# An antibody Fv against the helical face of an HscB homolog

The binder covered a mostly helical surface on a co-chaperone HscB homolog from Gammaproteobacteria. That surface ran from a leucine and methionine patch, flanked by arginines, along an acidic stretch to a polar loop.

Target sequence: MSVDLNSNFFELFSLPAGFEIDNSALSESYRVLQREFHPDRFANADSTSRRQAMQMSAHINEAFETLKNPLLLSRYLLELQGISMNQETDTTSDAGFLMQQMEFREQMDDVENQPDPLEAADQLRDAVQSENASLLQQFRSEYEQNNYDAARQTWLKLQFYDRLLEQLSLLEARLEDELLN

Starting Fv: VH: DVQLQESGPSLVKPSQTLSLTCSVTGDSFSSGYWSWIRKFPGNRLEYMGYVYSNGTTRYNPSLKSRISITRDTSKNQYYLDLNSVTTEDTATYYCANKSLEYWGQGTLVTVSA VL: DIVLTQSPATLSVTPGNSVSLSCRASQSVDKLLHWYQQKSHESPRLLIKAAIILESGIPSRFSGSGSGTDFTLSINSVETEDFGMYFCQQHDGGLRTFGGGTKLEIK

In silico complex, binder last:
Amino acid sequence: MSVDLNSNFFELFSLPAGFEIDNSALSESYRVLQREFHPDRFANADSTSRRQAMQMSAHINEAFETLKNPLLLSRYLLELQGISMNQETDTTSDAGFLMQQMEFREQMDDVENQPDPLEAADQLRDAVQSENASLLQQFRSEYEQNNYDAARQTWLKLQFYDRLLEQLSLLEARLEDELLN
Amino acid sequence: DVQLQESGPSLVKPSQTLSLTCSVTGDSFSSGYWSWIRKFPGNRLEYMGYVYSNGTTRYNPSLKSRISITRDTSKNQYYLDLNSVTTEDTATYYCANKSLEYWGQGTLVTVSA
Amino acid sequence: DIVLTQSPATLSVTPGNSVSLSCRASQSVDKLLHWYQQKSHESPRLLIKAAIILESGIPSRFSGSGSGTDFTLSINSVETEDFGMYFCQQHDGGLRTFGGGTKLEIK
Repeated sequence: MSVDLNSNFFELFSLPAGFEIDNSALSESYRVLQREFHPDRFANADSTSRRQAMQMSAHINEAFETLKNPLLLSRYLLELQGISMNQETDTTSDAGFLMQQMEFREQMDDVENQPDPLEAADQLRDAVQSENASLLQQFRSEYEQNNYDAARQTWLKLQFYDRLLEQLSLLEARLEDELLN
Repeated sequence: DVQLQESGPSLVKPSQTLSLTCSVTGDSFSSGYWSWIRKFPGNRLEYMGYVYSNGTTRYNPSLKSRISITRDTSKNQYYLDLNSVTTEDTATYYCANKSLEYWGQGTLVTVSA
Repeated sequence: DIVLTQSPATLSVTPGNSVSLSCRASQSVDKLLHWYQQKSHESPRLLIKAAIILESGIPSRFSGSGSGTDFTLSINSVETEDFGMYFCQQHDGGLRTFGGGTKLEIK
């Protein structure tokens, strides 16, 4: 079934808008749509049709990645409410939060100095994920109360955890590689 | 409150080893890591490396063949050894805590024939 | 390898005027940039943590701003006690690095 580029991402996958994403339904709808716009189905089409199919396939990929990722989903929900999400200068000024982030980064630096670095990394990951989950719940509460200014401020903080979790995954991979060698 | 104090010679000849001691008071040596930093005559700061409380170390790659940082937990001290010095190692040397919040007073070491 | 570039190298100012000191990182450090002051014959003194957090005991005429790669230390109404060296320092994994410094001197 063809969908247009003006559909929002929830409409594209025939999903209800919101925070609760049925990941099985999302994955199934994604698989069906990607097969519909596969290049092989347009091999004999004119150049305009092939270009439109490639645009739709890229759009479907963007929508899937957005709805699958809680950080991107939260940003997208704010954008649907007309909230400007300008990222160039956009960051938190919450001093208490920034102090906590410094403390997590120092704990990450100390991981490889611990007696069991992989266990220390696991414990740090659990602490970081717990704080991230709490912040996502705060975002959801603020968004559902139509407090979009507060929700936007909470979203800025979520970005720090996303980067921290990425850095922690890289550290864990390096530590596991050192143990195998 | 944490207090740090550097001690050691103020003059070292080229090709010799520069050896300094940092004495720590007011905080347990049992946690965290302790750093050496130096300031060159042109006001450039260089982070040299650290020793962690369990004895593991990390060094600035530019120094790694010449630097050794060690500790003595019974004396609450840690040490800098910099081998094969040249006049380019003339600097004020500081010890500092992990967060670089507490610094010693600094000791000027001149490397001169 | 994160390089911090401070500008200007020297800044001459008449007491009472305001100044801004720049620090640029070769790649993003988020807000994990710190500012130090070093007066003649003294050890470095932490002024500002995480780009914006004023350290306890530091006068409110000091402030910090920026994120990512561009950071600024501002001194509103410079006093004679403020002359000296100013360094930025980053803390994004591994070893800490310092900027080259800005010398603040009387005009």

All structures and binding outcomes here were computed, with no affinity measurements behind them. Binder residues carry H: or L: for the heavy or light chain, target residues have no prefix, and numbering is sequential along each chain. Each candidate was made from, and compared with, the best design so far.

## The acidic stretch and the polar loop

The first candidate combined H:Y50T, H:K98R and L:D30K. H:Y50 had grazed N113, H:K98 had touched E106 and paired with D110, and L:D30 had paired with R105 and R163. The predicted effect on binding was neutral, and the starting design stayed. The pose changed, with H:R98 reaching D122 and the other two sites disengaged, so this said little about the original interface.

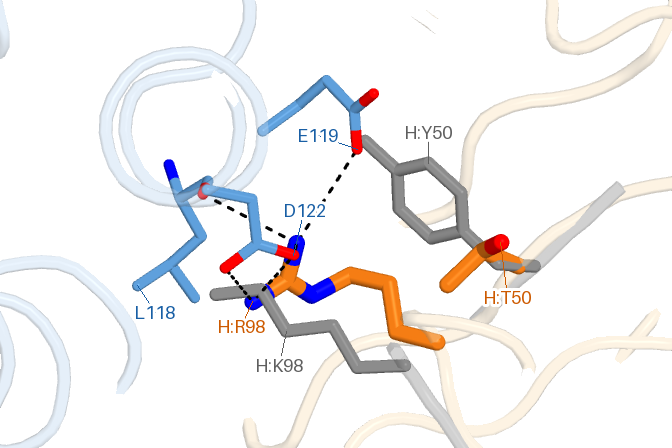
H:K98R and H:Y50T near L118, E119 and D122, with the old binder laid onto the new pose (old side chains gray, new ones orange, target residues blue). Each close-up shows one of several predicted models, with close polar atoms joined by dashes; the description keeps to bonds found in a majority of the models.

H:Y52N, H:N54H and L:I52F replaced residues that had, respectively, hydrogen-bonded to Q114, bonded to the N113 backbone, and rested on S93 and L98. Predicted affinity worsened sharply. No reliable pose emerged, leaving the cause unresolved.

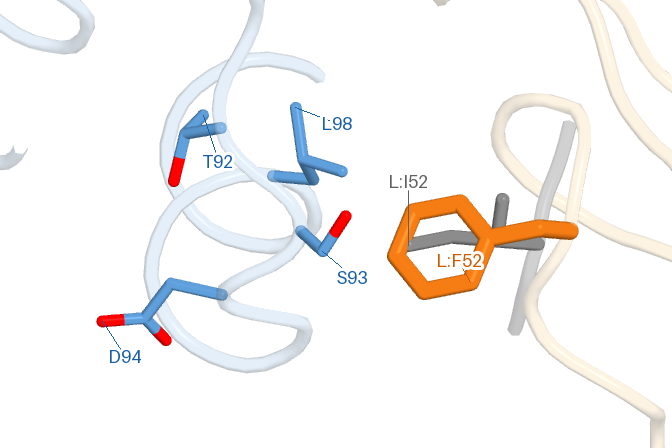
L:I52F beside T92, S93, D94 and L98.

H:T56N, H:S99R and L:G93E changed a hydrogen-bond partner of N113 and two residues that had only brushed E106 and D109. What they did to modelled binding was strengthen it, and all three were carried forward. H:N56 kept the N113 bond and L:E93 stayed peripheral, while H:R99 formed a salt bridge with E106. A long cation reaching the acidic helix was the likeliest benefit.

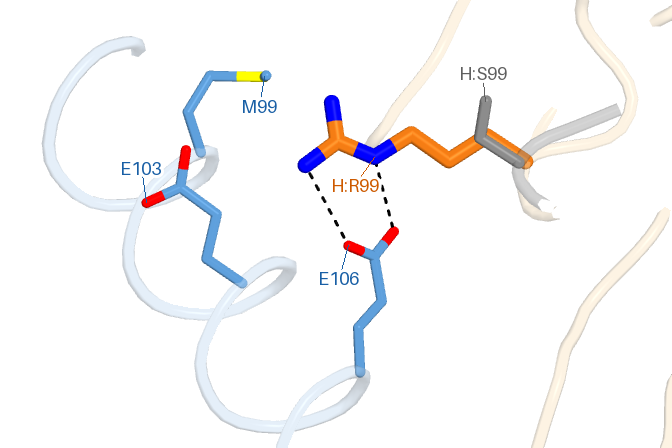
H:S99R beside M99, E103 and E106.

H:Y33R, H:N54L and L:E93N altered a light touch on D110, the bond to the N113 backbone and a light touch on D109. Together they greatly weakened predicted binding. There was no dependable pose to inspect, though leucine's inability to make that side-chain hydrogen bond may have contributed.

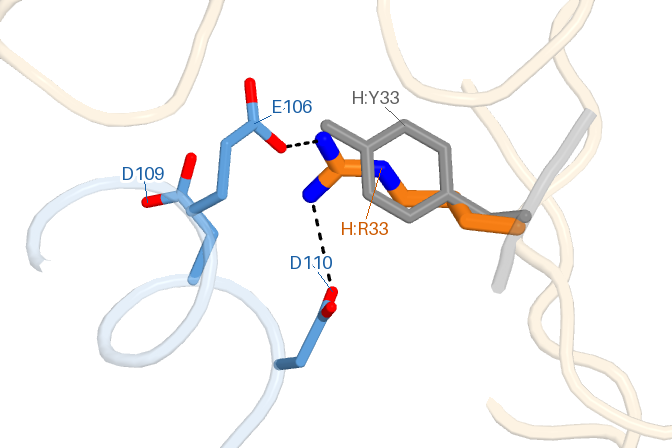
H:Y33R beside E106, D109 and D110.

H:Y50R, H:Y52G and H:N56Q replaced three residues in contact with N113, of which H:Y52 had also bonded to Q114. The computed effect was unfavorable. H:R50 paired with E112, but the other two barely reached the target. The new salt bridge apparently could not repay the lost ring and hydrogen bonds.

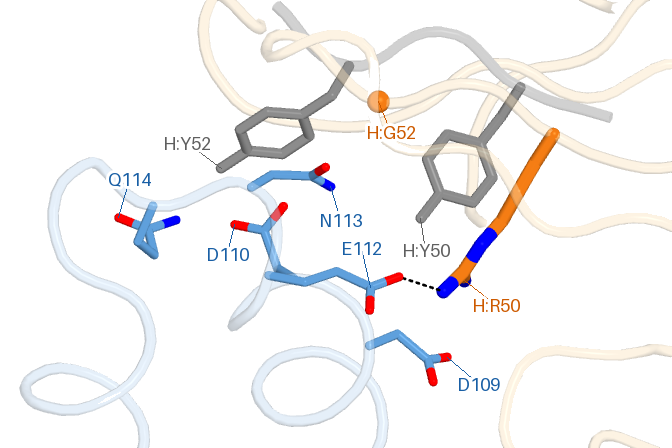
H:Y50R and H:Y52G near E112, N113 and Q114.

H:N56S, L:A50D and L:E93N came next. H:N56 had bonded to N113, L:A50 had skimmed L98 and M102, and L:E93 had skimmed D109. Expected affinity fell steeply. The pose was uncertain, but a carboxylate beside the hydrophobic patch was a plausible liability.

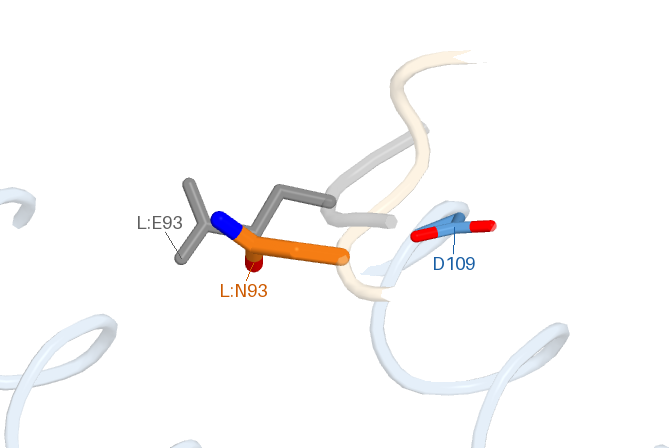
L:E93N near D109, with the variant laid onto the earlier design's pose.

## The central helix and its flanks

H:R58K, H:K98R and L:L32M changed residues that had, in turn, grazed E112, engaged E106 and D110, and leaned on R105. The set was predicted to strengthen binding and became the best design so far. H:K58 paired with E112, H:R98 bridged E106 and D110 and bonded to the E106 backbone, and L:M32 covered both M102 and R105. Arginine's broad charged head and methionine's flexible reach may both have helped.

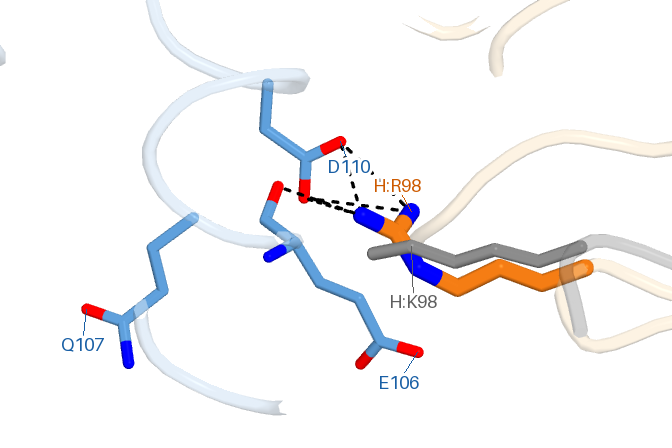
H:K98R beside E106, Q107 and D110.

H:Y50W, L:D30L and L:K31R followed. The tyrosine had bonded to E112 and N113, the aspartate had paired with R105 and R163, and the lysine had lain against T91, L98 and F160. These mutations left modelled binding about as it was and were not kept. H:W50 rested on N113, L:L30 rested on F160 and R163, and L:R31 added bonds to S93 and the T92 backbone, perhaps offsetting the lost salt bridges.

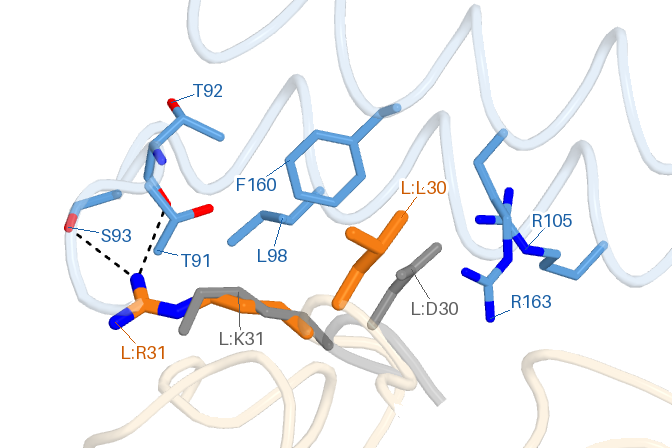
L:K31R and L:D30L near T92, S93, R105, F160 and R163.

H:R99K, L:K31Y and L:M32S altered a salt bridge to E106, the packing against T91, L98 and F160, and the cover over M102 and R105. The predicted effect was strongly unfavorable. Without a trustworthy pose, the shorter cation, bulky ring and small serine all remained suspects.

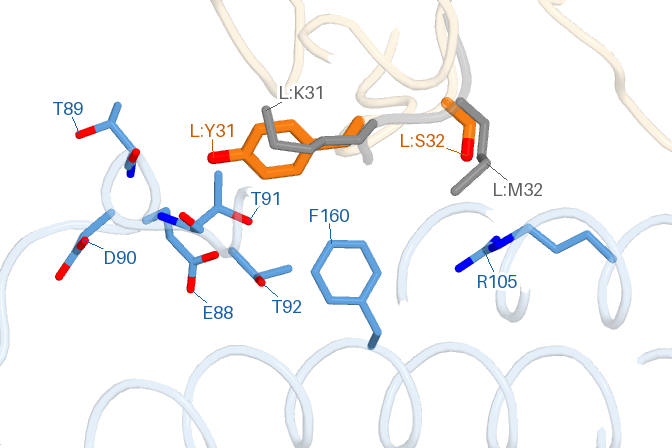
L:K31Y and L:M32S near T91, R105 and F160, with the variant laid onto the earlier design's pose.

H:R99N, L:M32V and L:G94N revisited those partners of E106, M102 and R105, along with a glycine whose backbone had bonded to D109. Computed affinity worsened greatly. Although L:N94 engaged D109 and E112, H:N99 held E106 by only a hydrogen bond and L:V32 missed M102. Lost charge and reach probably outweighed the gains.

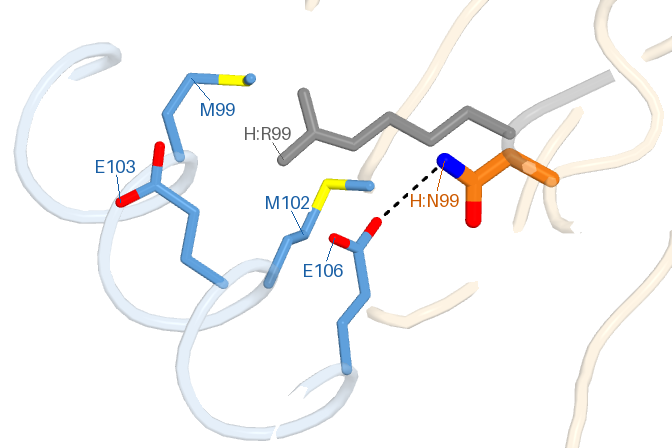
H:R99N beside M102, E103 and E106.

H:Y33W, L:D30E and L:I53P changed faint contacts with D109 and D110, salt bridges to R105 and R163, and packing against A95 and M99. What this did to predicted binding was weaken it. H:W33 met D109 and L:E30 kept both bridges, but L:P53 lost contact, suggesting a cost to uncovering the hydrophobic patch.

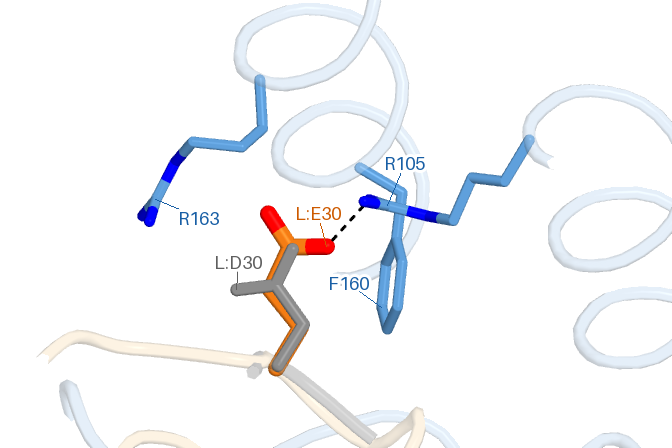
L:D30E beside R105, F160 and R163.

## The polar loop and the light-chain edge

H:Y52Q, H:N56I and H:R99H replaced the ring against D110, N113 and Q114, a hydrogen-bond partner of N113, and a salt-bridge partner of E106. They greatly weakened modelled binding. H:Q52 made only glancing contacts, H:I56 merely rested on N113, and H:H99 offered E106 a hydrogen bond. The loop and helix had probably both been loosened.

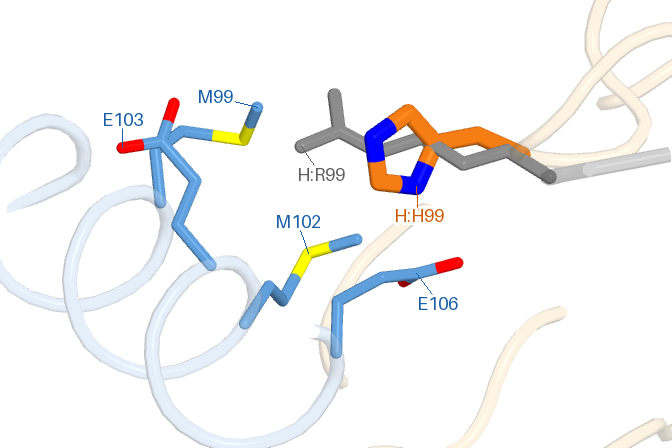
H:R99H beside M102, E103 and E106.

H:Y33S, L:K31M and L:H91S changed residues that had brushed D109 and D110, lain against T91, L98 and F160, and bonded to D109. The expected effect was neutral, and none was retained. Both serines were out of contact, while L:M31 preserved the packing, suggesting that this site mainly used lysine's hydrocarbon stem.

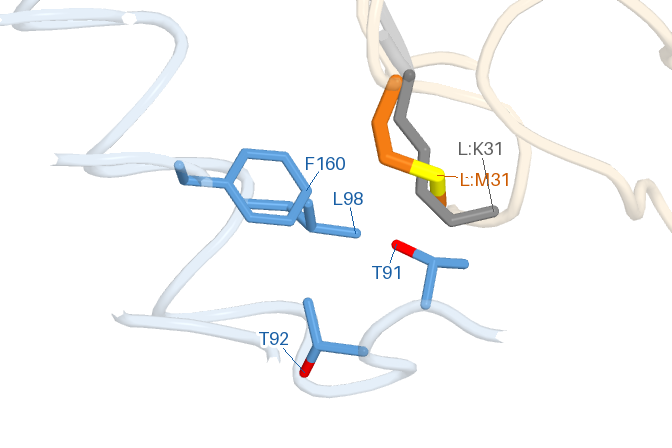
L:K31M beside T91, L98 and F160.

H:Y50N, H:N54T and H:N56K replaced three hydrogen-bond partners of N113, the first also bonded to E112. Predicted affinity dropped sharply. Of the three, only H:K56 still touched the target, and the H:Y52–Q114 bond and H:R98–D110 bridge disappeared. The disruption seemed to spread to neighboring contacts.

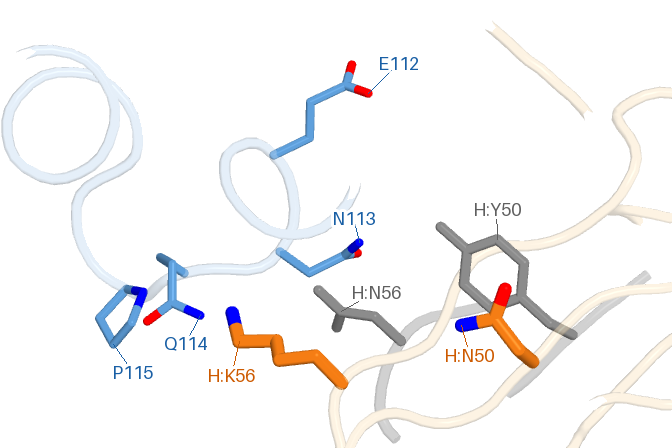
H:N56K and H:Y50N near E112, N113 and Q114.

H:Y50W, H:R98L and L:I52L altered the bonds to E112 and N113, the bridges to E106 and D110, and the packing against S93 and L98. The combination was computed to weaken binding greatly. L:L52 kept its contacts, H:W50 grazed N113, and H:L98 disengaged. Since H:Y50W had appeared in a neutral candidate, the lost cation was the likelier cause.

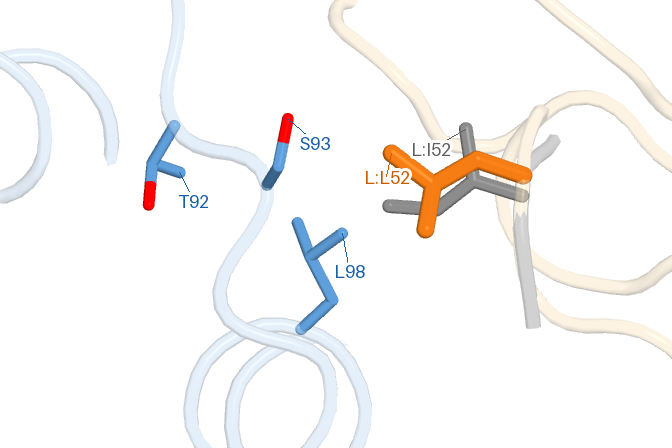
L:I52L beside T92, S93 and L98.

H:Y33R, H:Y50S and L:E93A changed residues that had skimmed D109 and D110, bonded to E112 and N113, and paired with R174. They weakened predicted binding. H:R33 formed salt bridges with E106, D109 and D110, but these apparently failed to compensate for losing the H:Y50 bonds, the R174 bridge and the H:Y52–Q114 bond.

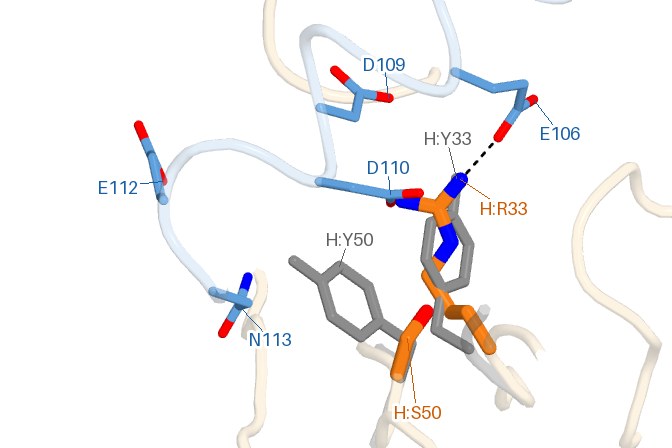
H:Y33R and H:Y50S near E106, D109, D110, E112 and N113.

H:T57A, L:K31M and L:D92Y changed the lysine against T91, L98 and F160 and two residues with no lasting target contact. The modelled effect was favorable, and all three were kept. H:A57 stayed out of contact and L:M31 retained the packing, while L:Y92 lay against R105 and Q167 and bonded to R105 through its backbone. The ring's added surface was a plausible source of the gain, though it was never tested alone.

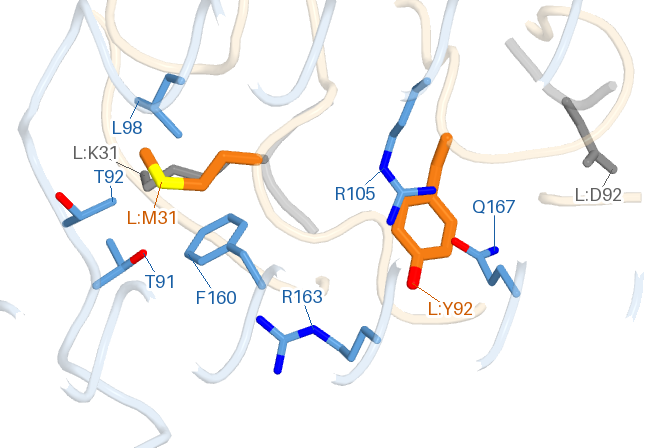
L:K31M and L:D92Y near T91, L98, R105, F160 and Q167.

## The whole interface

That candidate was the best overall, with a confidently modelled interface and far better predicted binding than the start. It carried H:T56N, H:T57A, H:R58K, H:K98R, H:S99R, L:K31M, L:L32M, L:D92Y and L:G93E.

Final Fv: VH: DVQLQESGPSLVKPSQTLSLTCSVTGDSFSSGYWSWIRKFPGNRLEYMGYVYSNGNAKYNPSLKSRISITRDTSKNQYYLDLNSVTTEDTATYYCANRRLEYWGQGTLVTVSA VL: DIVLTQSPATLSVTPGNSVSLSCRASQSVDMMLHWYQQKSHESPRLLIKAAIILESGIPSRFSGSGSGTDFTLSINSVETEDFGMYFCQQHYEGLRTFGGGTKLEIK

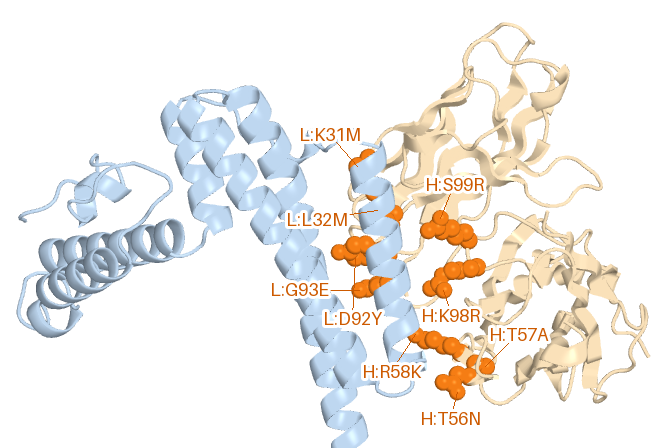
The final complex, with the target pale blue, the binder pale orange and side chains that differ from the start as orange spheres.

Because mutations always came in threes, preferences at single positions remained inferences. Along the acidic stretch, the predictions favored long cations: H:R98 and H:R99 at E106, the former also reaching D110, and H:K58 at E112. At the N113–Q114 loop they favored aromatic and amide hydrogen-bonding groups, particularly H:Y52 and H:N54, supported by H:Y50.

On the light chain they favored nonpolar cover, with L:M31, L:M32, L:I52 and L:I53 over A95, L98, M99, M102 and F160, and the L:Y92 ring against R105 and Q167. L:D30 suited R105 and R163, although its charge appeared replaceable.

The predictions argued against removing the charge of H:R98 or H:R99, shortening L:M32, putting aspartate or proline against the hydrophobic patch, and trading the polar loop's hydrogen bonds for extra salt bridges.